The starting design is a nanobody of 124 residues, set against a DUF1579 domain-containing protein from Neisseria. Both chains are numbered sequentially, without an antibody numbering scheme.

Target sequence: MSLTLKFVLTAGLLLLGFQAAAQDIPQAFQGKWAGRAEGKVSPKHIRALCAMGYDENAAMDNVDVSEDSGFYIEIGKKSIELKGWEWGAKYTKLNYRIYSPDKIAGTARVREEEPEQGTQIYNDNFEFSLNRGVLTQRFRDFSTDGSGKKVWRTRTLMRCK

Starting nanobody: QVQLVESGGGLVQAGGSLRLSCAASGRTSSIAIMGWFRQAPGKEREFVAAIKWSDGSTYYADSVKGRFTISRDNAKNTVYLQMNSLKPEDTAVYYCAAKGYSPHLYNLYNMRYWGQGTQVTVSS

Predicted starting complex, target first:
């Protein structure tokens, strides 16, 4: 093989190595999604959780979201932000693949903040899928068997309207 | 805002038993998980045991499984650590800790509220 062919292949490999991580998150995922850290999401809880980040003093039904596992996810074109009562997390440096119109998965740098714990910065995996208006998040959390190992967990979120 | 107060530490002979208590006060309805950590001199703080407030599920470090039992008294907002078959390597300051809900609920290494600690010393 000639030297010219090696140079062309090297240049082609450099071009193929370029990441397309700057793609917008598909519009179907964009918006505000209400969920819980644990437990099922009910219509009553959805209304309360959706009001929480917009107007925290808005009238709530009989749900005390300040004492609940409730939170919401806001997904923009290039942003993912989670917000609970006394904590927040921003996903930055998103590097993801669009597997289908209804599934994205990748990695992000996460900046997690809590008033008395300060800031934690780490890298994390994320997966989102859509099915009939329900957002499913797959995420890593610690095992409940006390091993200290991380396992995949899932939860579902409902779109705020 | 939650305050945690430990009690029950002390000196005990190897093979003996000790029971720690941790009373929570303040906004205790915000507690999702309570537990115990320990720190020996010159070592990093390590997880010992935890209990989930909603359903009483328990979690233990491998080093204490079968010897330690965590439990709670719902009416008193109190958790207990029963420590049996104590060994000299269990010697440490034991800290009560608690966390609220978060998207990584089972990240027990990111506890929000901490007690002042209680000394446990296990002699030969």
């Amino acid at each position: 093989m000639s030297l010219t062919l090696k140079f062309v292949l090297t240049a082609g490999l450099l071009l193929l190595g370029f990441q397309a991580a700057a793609q917008d998150i598909p519009q179907a995922f964009q918006g505000k999604w209400a969920g819980r850290a644990e437990g099922k999401v009910s219509p009553k809880h959805i209304r309360a959780l959706c009001a929480m980040g917009y107007d925290e003093n808005a009238a709530m039904d009989n749900v005390d979201v300040s004492e609940d596992s409730g939170f919401y996810i806001e997904i923009g074109k290039k942003s993912i932000e989670l917000k609970g009562w006394e904590w927040g997390a921003k996903y930055t440096k998103l590097n993801y693949r669009i597997y289908s119109p209804d599934k994205i998965a990748g990695t992000a740098r996460v900046r997690e903040e809590e008033p008395e714990q300060g800031t934690q910065i780490y890298n994390d995996n994320f997966e989102f899928s859509l099915n009939r208006g329900v957002l499913t998040q797959r995420f890593r959390d610690f095992s409940t068997d006390g091993s200290g190992k991380k396992v995949w967990r899932t939860r579902t979120l409902m779109r705020c309207k | 805002q939650v305050q945690l107060v430990e009690s029950g530490g002390g000196l005990v002979q190897a093979g003996g038993s000790l029971r720690l208590s941790c009373a929570a006060s303040g906004r205790t309805s915000s507690i999702a998980i309570m537990g115990w950590f320990r720190q020996a001199p010159g070592k990093e703080r390590e997880f010992v045991a935890a209990i989930k407030w909603s359903d009483g599920s328990t979690y233990y470090a491998d080093s204490v499984k079968g010897r330690f039992t965590i439990s709670r008294d719902n009416a008193k907002n109190t958790v207990y650590l029963q420590m049996n078959s104590l060994k000299p390597e269990d010697t440490a300051v034991y800290y009560c800790a608690a966390k609220g809900y978060s998207p990584h609920l089972y990240n027990l290494y990111n506890m929000r509220y901490w007690g002042q600690g209680t000394q446990v010393t296990v002699s030969s």

All structures and effects described here come from prediction rather than measurement, and may not reflect real binding.

The nanobody sits on a largely β-stranded surface and its adjoining loops, making most of its contacts through CDR3. Binder residues Y101 to P103 lie around target W87, while H104 to N107 run alongside target D141 and F142. The binder's basic residues meet the target's acidic ones: R27 pairs with E86, K52 with E38, and R112 with E86 and E116. Each step below mutates the best design so far, called the baseline.

The first step is L105Y, in CDR3, where the leucine rests against target E38 and its backbone hydrogen-bonds to target D141. According to the structural model, the mutation decreases binding, and it is dropped. The tyrosine reaches A37 and forms a hydrogen bond with E38, but the backbone bond to D141 disappears. An aromatic ring may be too bulky for this part of the loop.

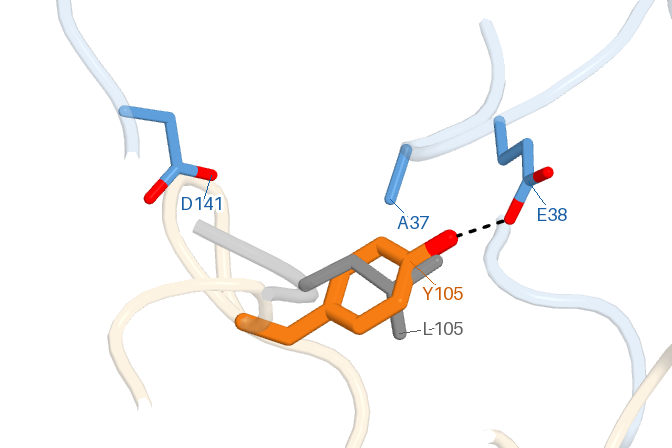
L105Y near target A37, E38 and D141, with the old side chain in gray, the new one in orange and target residues in blue. Only one of the repeated predictions is pictured each time, with dashes for its possible hydrogen bonds; a bond that most other predictions lack is treated as absent in the text.

S102G removes the side chain of a CDR3 serine that lies against target W87. The predicted effect on binding is favorable, and G102 enters the baseline. The glycine only grazes A37 and W87, and binder Y101 loses its backbone hydrogen bond to W87, so the contacts do not explain the gain. Glycine may allow a backbone conformation that lets the loop settle more comfortably.

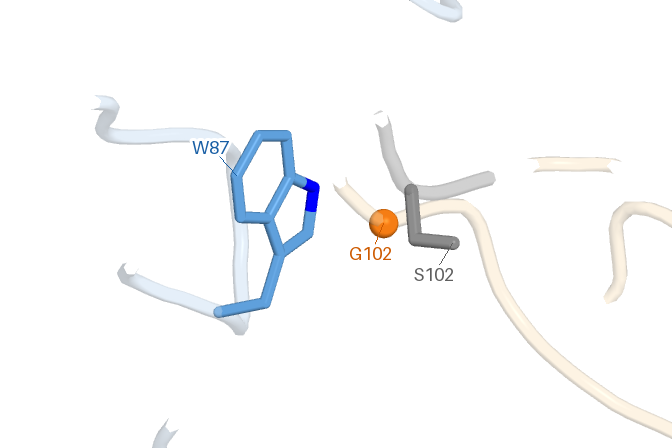
S102G beside target W87.

Y109W enlarges a CDR3 tyrosine that, in this baseline, touches target F142 and G148 and hydrogen-bonds to the backbone of G146 and G148. Predicted affinity is essentially unchanged, so the tyrosine stays. Tryptophan keeps only the F142 contact, and binder N110 loses a hydrogen bond to target Q117. The tyrosine's bonds to the loop seem to contribute little.

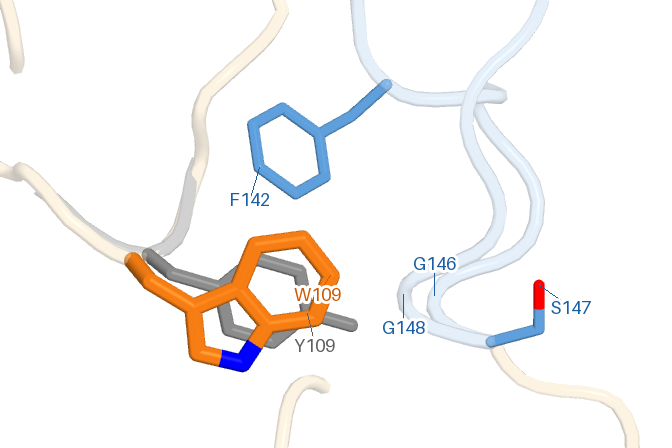
Y109W with target F142, G146, S147 and G148.

In CDR2, Y59D replaces a ring that leans on target T144. The prediction is a setback, and the baseline stands. Aspartate hydrogen-bonds to T144 and to the backbone of D145, but it also brings its negative charge close to the D145 side chain, while binder Y101 loses contact with target D68. Repulsion between the carboxylates plausibly outweighs the new bonds.

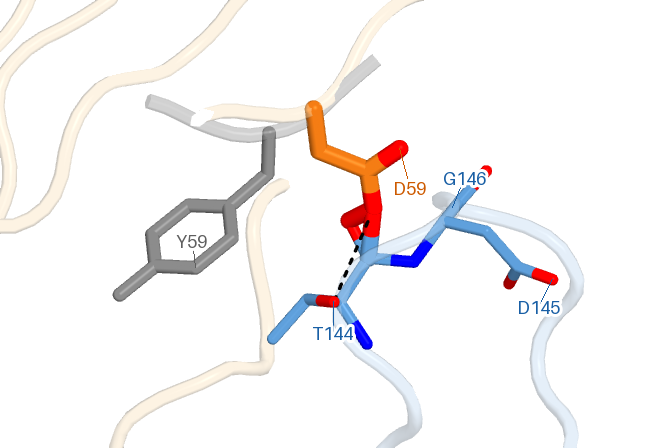
Y59D with target T144, D145 and G146.

L105F returns to the leucine that touches target E38 and bonds through its backbone to D141. With phenylalanine in place, the modelled binder appears to underperform the baseline, and leucine is retained. Both interactions survive, leaving no obvious cause among the contacts. Since tyrosine also fares worse, the likely problem is the size or shape of the ring, with or without a hydroxyl.

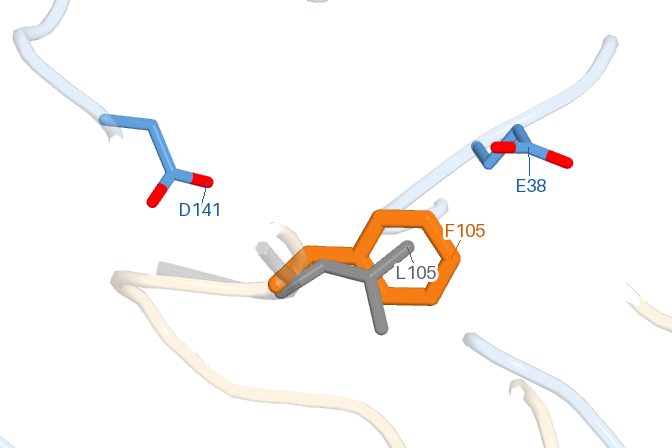
L105F with target E38 and D141.

The next step combines R27K, N107V and N110D. Binder R27, in CDR1, forms a salt bridge with target E86, while in CDR3 N107 touches F142 and N110 hydrogen-bonds to Q117 and Q120. The variant shows greatly reduced predicted binding and is discarded. It cannot be placed reliably on the target, so its contacts cannot be read and no single mutation can be blamed.

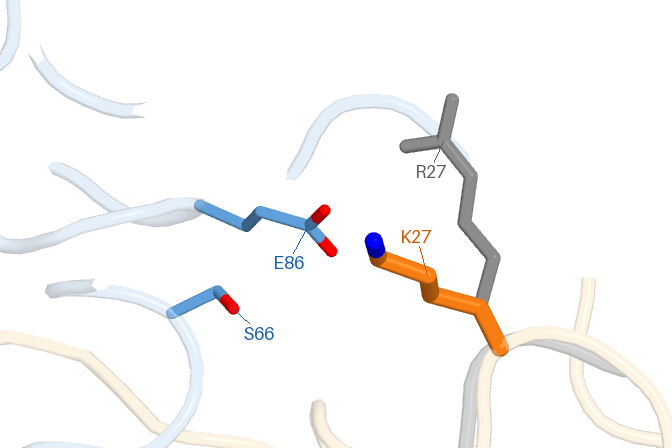
R27K near target S66 and E86, with the variant superimposed on the earlier design's pose.

G102L puts a large side chain where the binder's glycine just brushes target A37 and W87. The model predicts that this decreases binding, and glycine stays. Leucine fits against A37, F71 and W87, but other binder residues give up interactions: Y101 with D68, H104 with Y122, and N110 with Q117. Given that glycine also outperforms serine, a side chain here probably disturbs the seating of the loop.

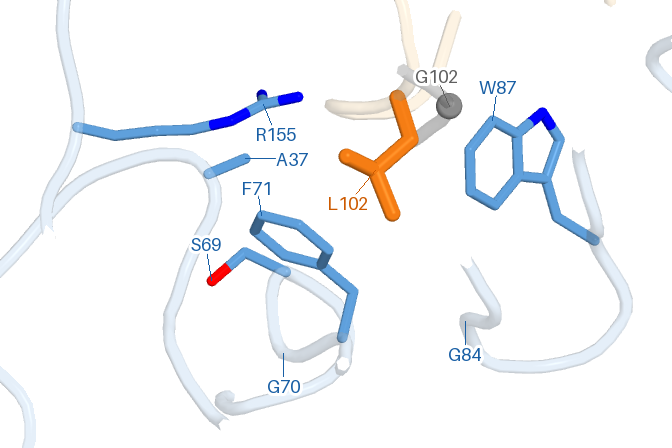
G102L among target residues including A37, F71 and W87.

P103Y changes the neighboring proline, which touches target W87 and E112 and makes a backbone hydrogen bond to R155. The computed effect on binding is favorable, and Y103 is carried forward. The tyrosine keeps those interactions, extends to L82, A89, Y91, V110 and F139, and hydrogen-bonds to Y91. Binder H104 exchanges its hydrogen bonds to Y122 and D124 for one to E112 and gains contact with F142, while binder Y106 loses its bond to E38. The likely explanation is that the ring fills a largely hydrophobic pocket that proline leaves mostly empty, with a polar partner available for the hydroxyl.

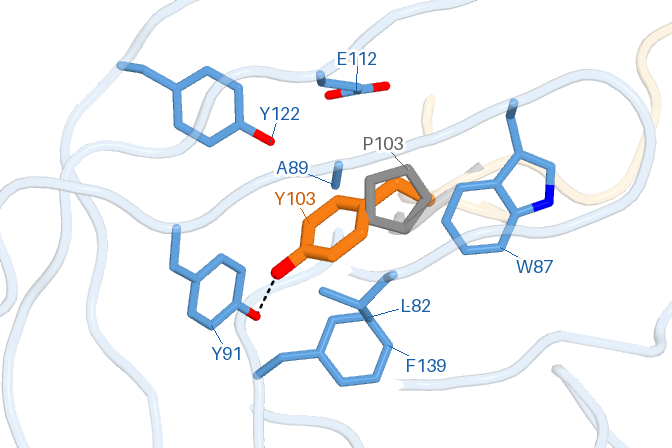
P103Y with target L82, W87, A89, Y91, E112, Y122 and F139.

K52R exchanges one positive residue for another in CDR2, where the lysine both lies along target E38 and forms a salt bridge with it. Predicted affinity is reduced, so lysine remains. Arginine preserves the salt bridge but loses the close packing. Charge alone is apparently insufficient, and the slimmer lysine may fit better beside this glutamate.

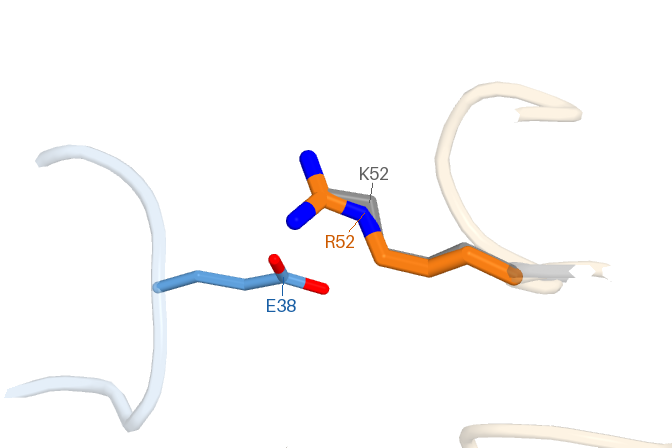
K52R beside target E38.

Y109E introduces an acid in place of the binder tyrosine, which now touches target G146 and hydrogen-bonds to its backbone. In the prediction this is a neutral change, and it is not adopted. The glutamate finds no lasting partner, while binder R112 gains a salt bridge with target E116. That gain could offset the loss, although the tryptophan result already suggests that little depends on this tyrosine.

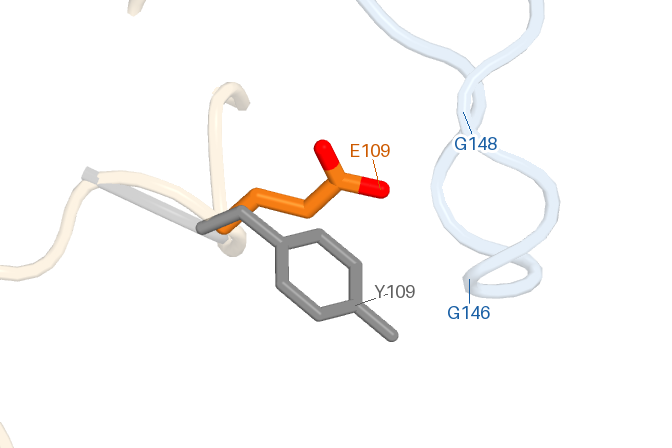
Y109E near target G146 and G148.

Y103S shrinks the binder residue that occupies the pocket formed by target L82, W87, A89, Y91 and their neighbors. With serine there, the binder is predicted to fall short of the baseline, which keeps its tyrosine. Serine still touches W87 and hydrogen-bonds to E112, Y122 and R155, and binder H104 swaps its bond to E112 for the earlier ones to Y122 and D124. Most of the hydrophobic contact is gone, however, and polar bonds seem unable to replace it.

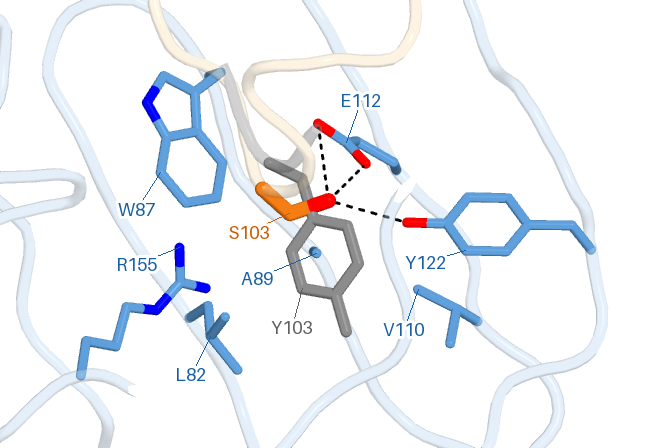
Y103S among target residues including L82, W87, E112, Y122 and R155.

Y109H offers a smaller ring in place of the binder tyrosine that touches and hydrogen-bonds to target G146. The variant shows about the same predicted binding, and the baseline is unaltered. Histidine keeps both interactions and adds a hydrogen bond to the backbone of G148. Removing and adding bonds to this glycine-rich loop both have little effect, perhaps because water can satisfy its backbone equally well.

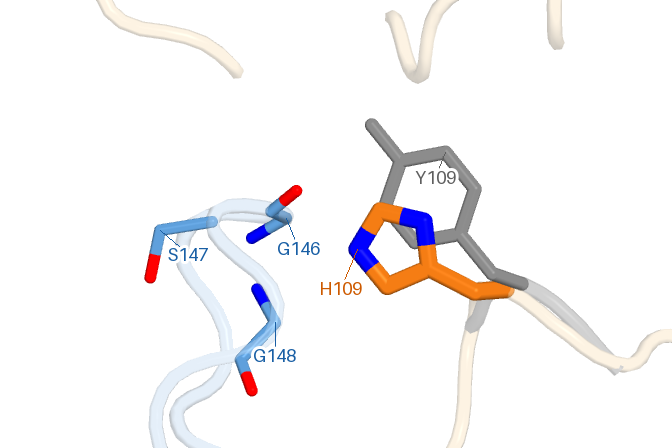
Y109H with target G146, S147 and G148.

R27L, N107D and Y109L are introduced together. In the current baseline, binder R27 forms a salt bridge with target D68 and touches W85, N107 rests on F142, and Y109 bonds to G146. According to the model, the combination increases binding, and all three mutations are carried forward. L27 only skims W85, D107 remains on F142, and L109 touches G146 without a hydrogen bond. Elsewhere in the binder, framework residue F47 now meets target D145 and G146 and L108 meets T144, although Y106 loses contact with F142. Closer seating against this target loop may account for the gain, which cannot be assigned to any one mutation.

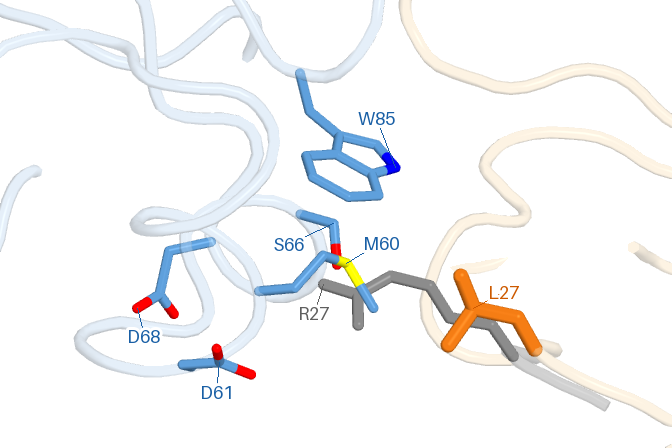
R27L with target M60, D61, S66, D68 and W85.

S30H lengthens a CDR1 residue that makes only slight contact with target W85. The predicted effect on binding is neutral, and serine stays. Histidine lies against W85 and hydrogen-bonds to both W85 and D68. At this edge of the interface, the new bonds may merely repay the cost of displacing water.

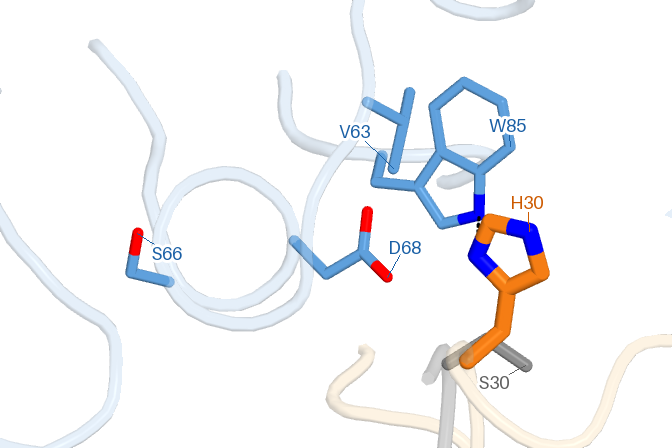
S30H with target V63, S66, D68 and W85.

Y103N, H104V and N110T together alter CDR3. Binder Y103 fills the pocket, H104 hydrogen-bonds to target E112 and the R140 backbone while touching Y122, D141 and F142, and N110 bonds to Q117. Predicted affinity is sharply reduced, and the variant is set aside. N103 makes hydrogen bonds, including to Y122 and D124, but its packing shrinks to L82. V104 retains only D141, and T110 scarcely reaches Q120. Emptying the pocket probably contributes, as it seems to with serine, but the individual costs cannot be separated.

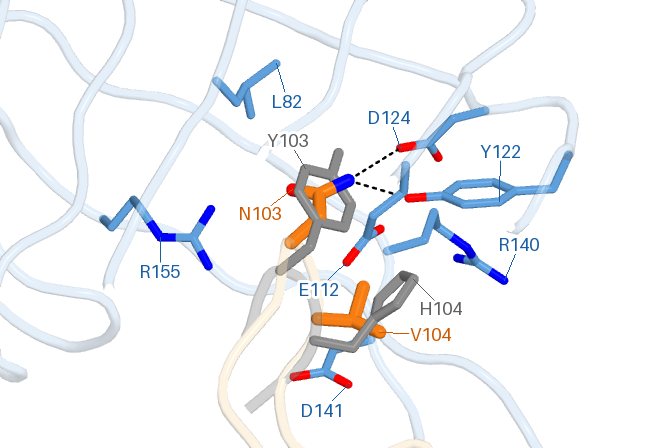
Y103N and H104V with target L82, E112, Y122, D124, R140, D141 and R155.

D107S, L108Y and N110T change binder residues that respectively touch target F142, touch T144 and hydrogen-bond to Q117. The predicted result is a large setback, and none is kept. S107 stays on F142, and Y108 bonds to the T144 backbone and reaches G146, but T110 loses the bond to Q117. Binder Y106 shifts its packing from D141 to F142, and L109 leaves G146. The bulkier Y108 or the lost bond may unsettle the loop, though this step isolates neither.

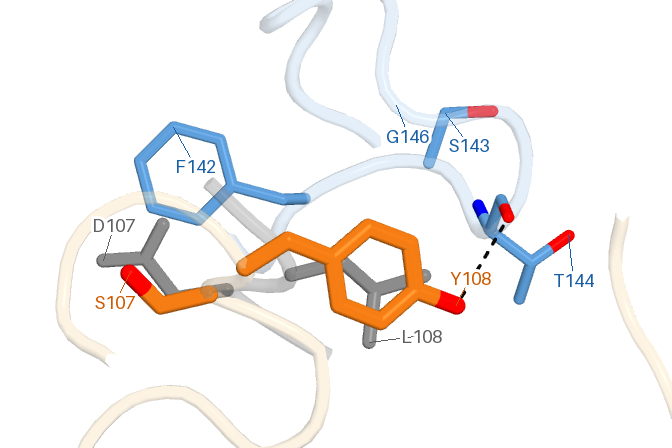
L108Y and D107S with target F142, S143, T144 and G146.

Y103I, D107N and L109N replace the binder's pocket tyrosine and the residues lying on target F142 and G146. With these in place, the binder is expected to perform far below the baseline, which is retained. Isoleucine still touches L82, W87, A89 and E112, but misses Y91 and F139. N107 stays on F142, N109 has no stable contact, and binder L108 loses T144. An incompletely filled pocket is a plausible cause, suggesting that hydrophobicity without reach is not enough, but the other mutations may share responsibility.

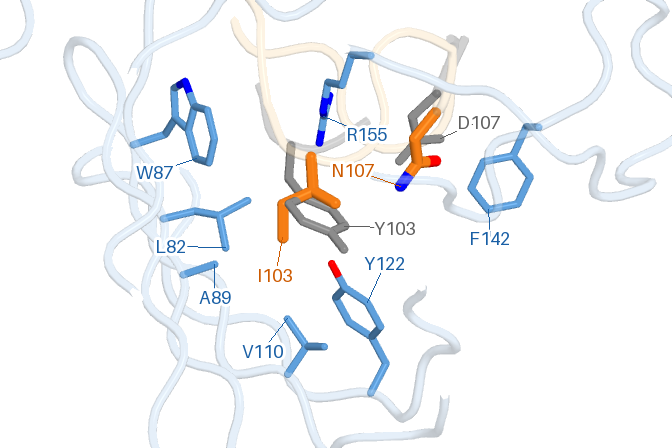
Y103I and D107N among target residues including L82, W87, A89 and F142.

K52T, Y59W and Y113A act on the binder lysine paired with target E38, the tyrosine against T144, and a CDR3 tyrosine that lightly touches E86. The variant shows reduced predicted binding and is not adopted. T52 loses the salt bridge, W59 stays on T144, and A113 has no persistent contact. Binder D55 comes close to the like-charged E38, while F47 and L108 lose their hold on the T144 to G146 stretch. An unpaired E38 and looser loop packing could both contribute, with no one mutation singled out.

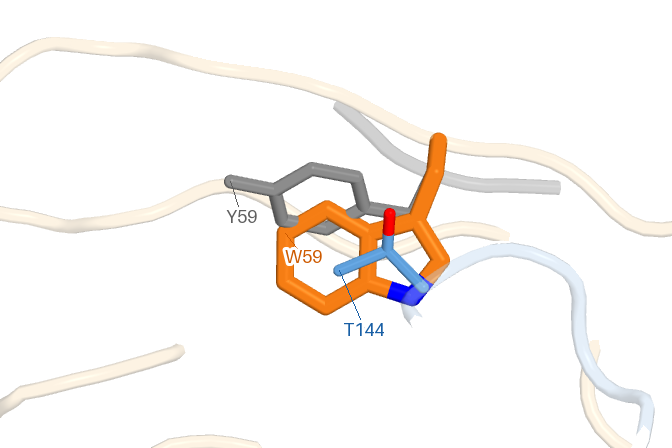
Y59W beside target T144.

The best design overall carries R27L, S102G, P103Y, N107D and Y109L. It is predicted to bind far better than the starting nanobody, and its interface is modelled with confidence.

Final nanobody: QVQLVESGGGLVQAGGSLRLSCAASGLTSSIAIMGWFRQAPGKEREFVAAIKWSDGSTYYADSVKGRFTISRDNAKNTVYLQMNSLKPEDTAVYYCAAKGYGYHLYDLLNMRYWGQGTQVTVSS

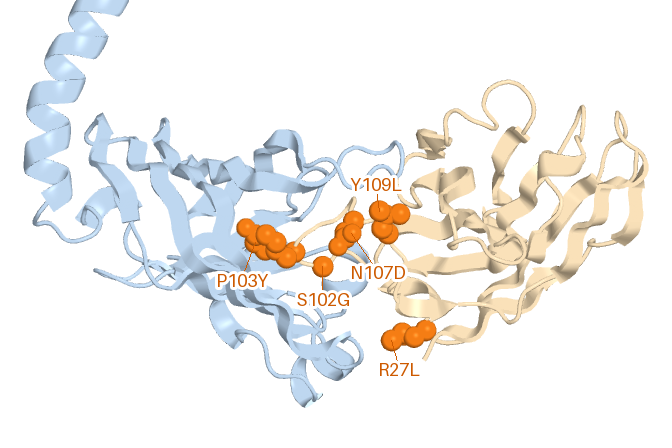
The final complex, with the target in pale blue, the binder in pale orange and the side chains that differ from the start as orange spheres.

The predictions favor a binder anchored through CDR3, with a tyrosine at position 103 that fills the pocket of target L82, W87, A89 and F139 and hydrogen-bonds to Y91. Beside it they prefer glycine at 102 and leucine over an aromatic ring at 105. Binder H104 and Y106 hold the target strand around D141, and N110 bonds to Q117, though none of these is tested alone. Target E38 is best served by lysine at 52, and binder R112 supplies a positive partner for E86 and E116. The T144 to G146 stretch suits uncharged contacts from binder F47, Y59, L108 and L109, with L109 supported only in combination with L27 and D107. Position 109 tolerates varied side chains, and extra hydrogen bonds there or at position 30 bring no predicted benefit. The changes to avoid are a smaller residue in the pocket, added bulk at 102 or 105, and an acid at 59 facing target D145.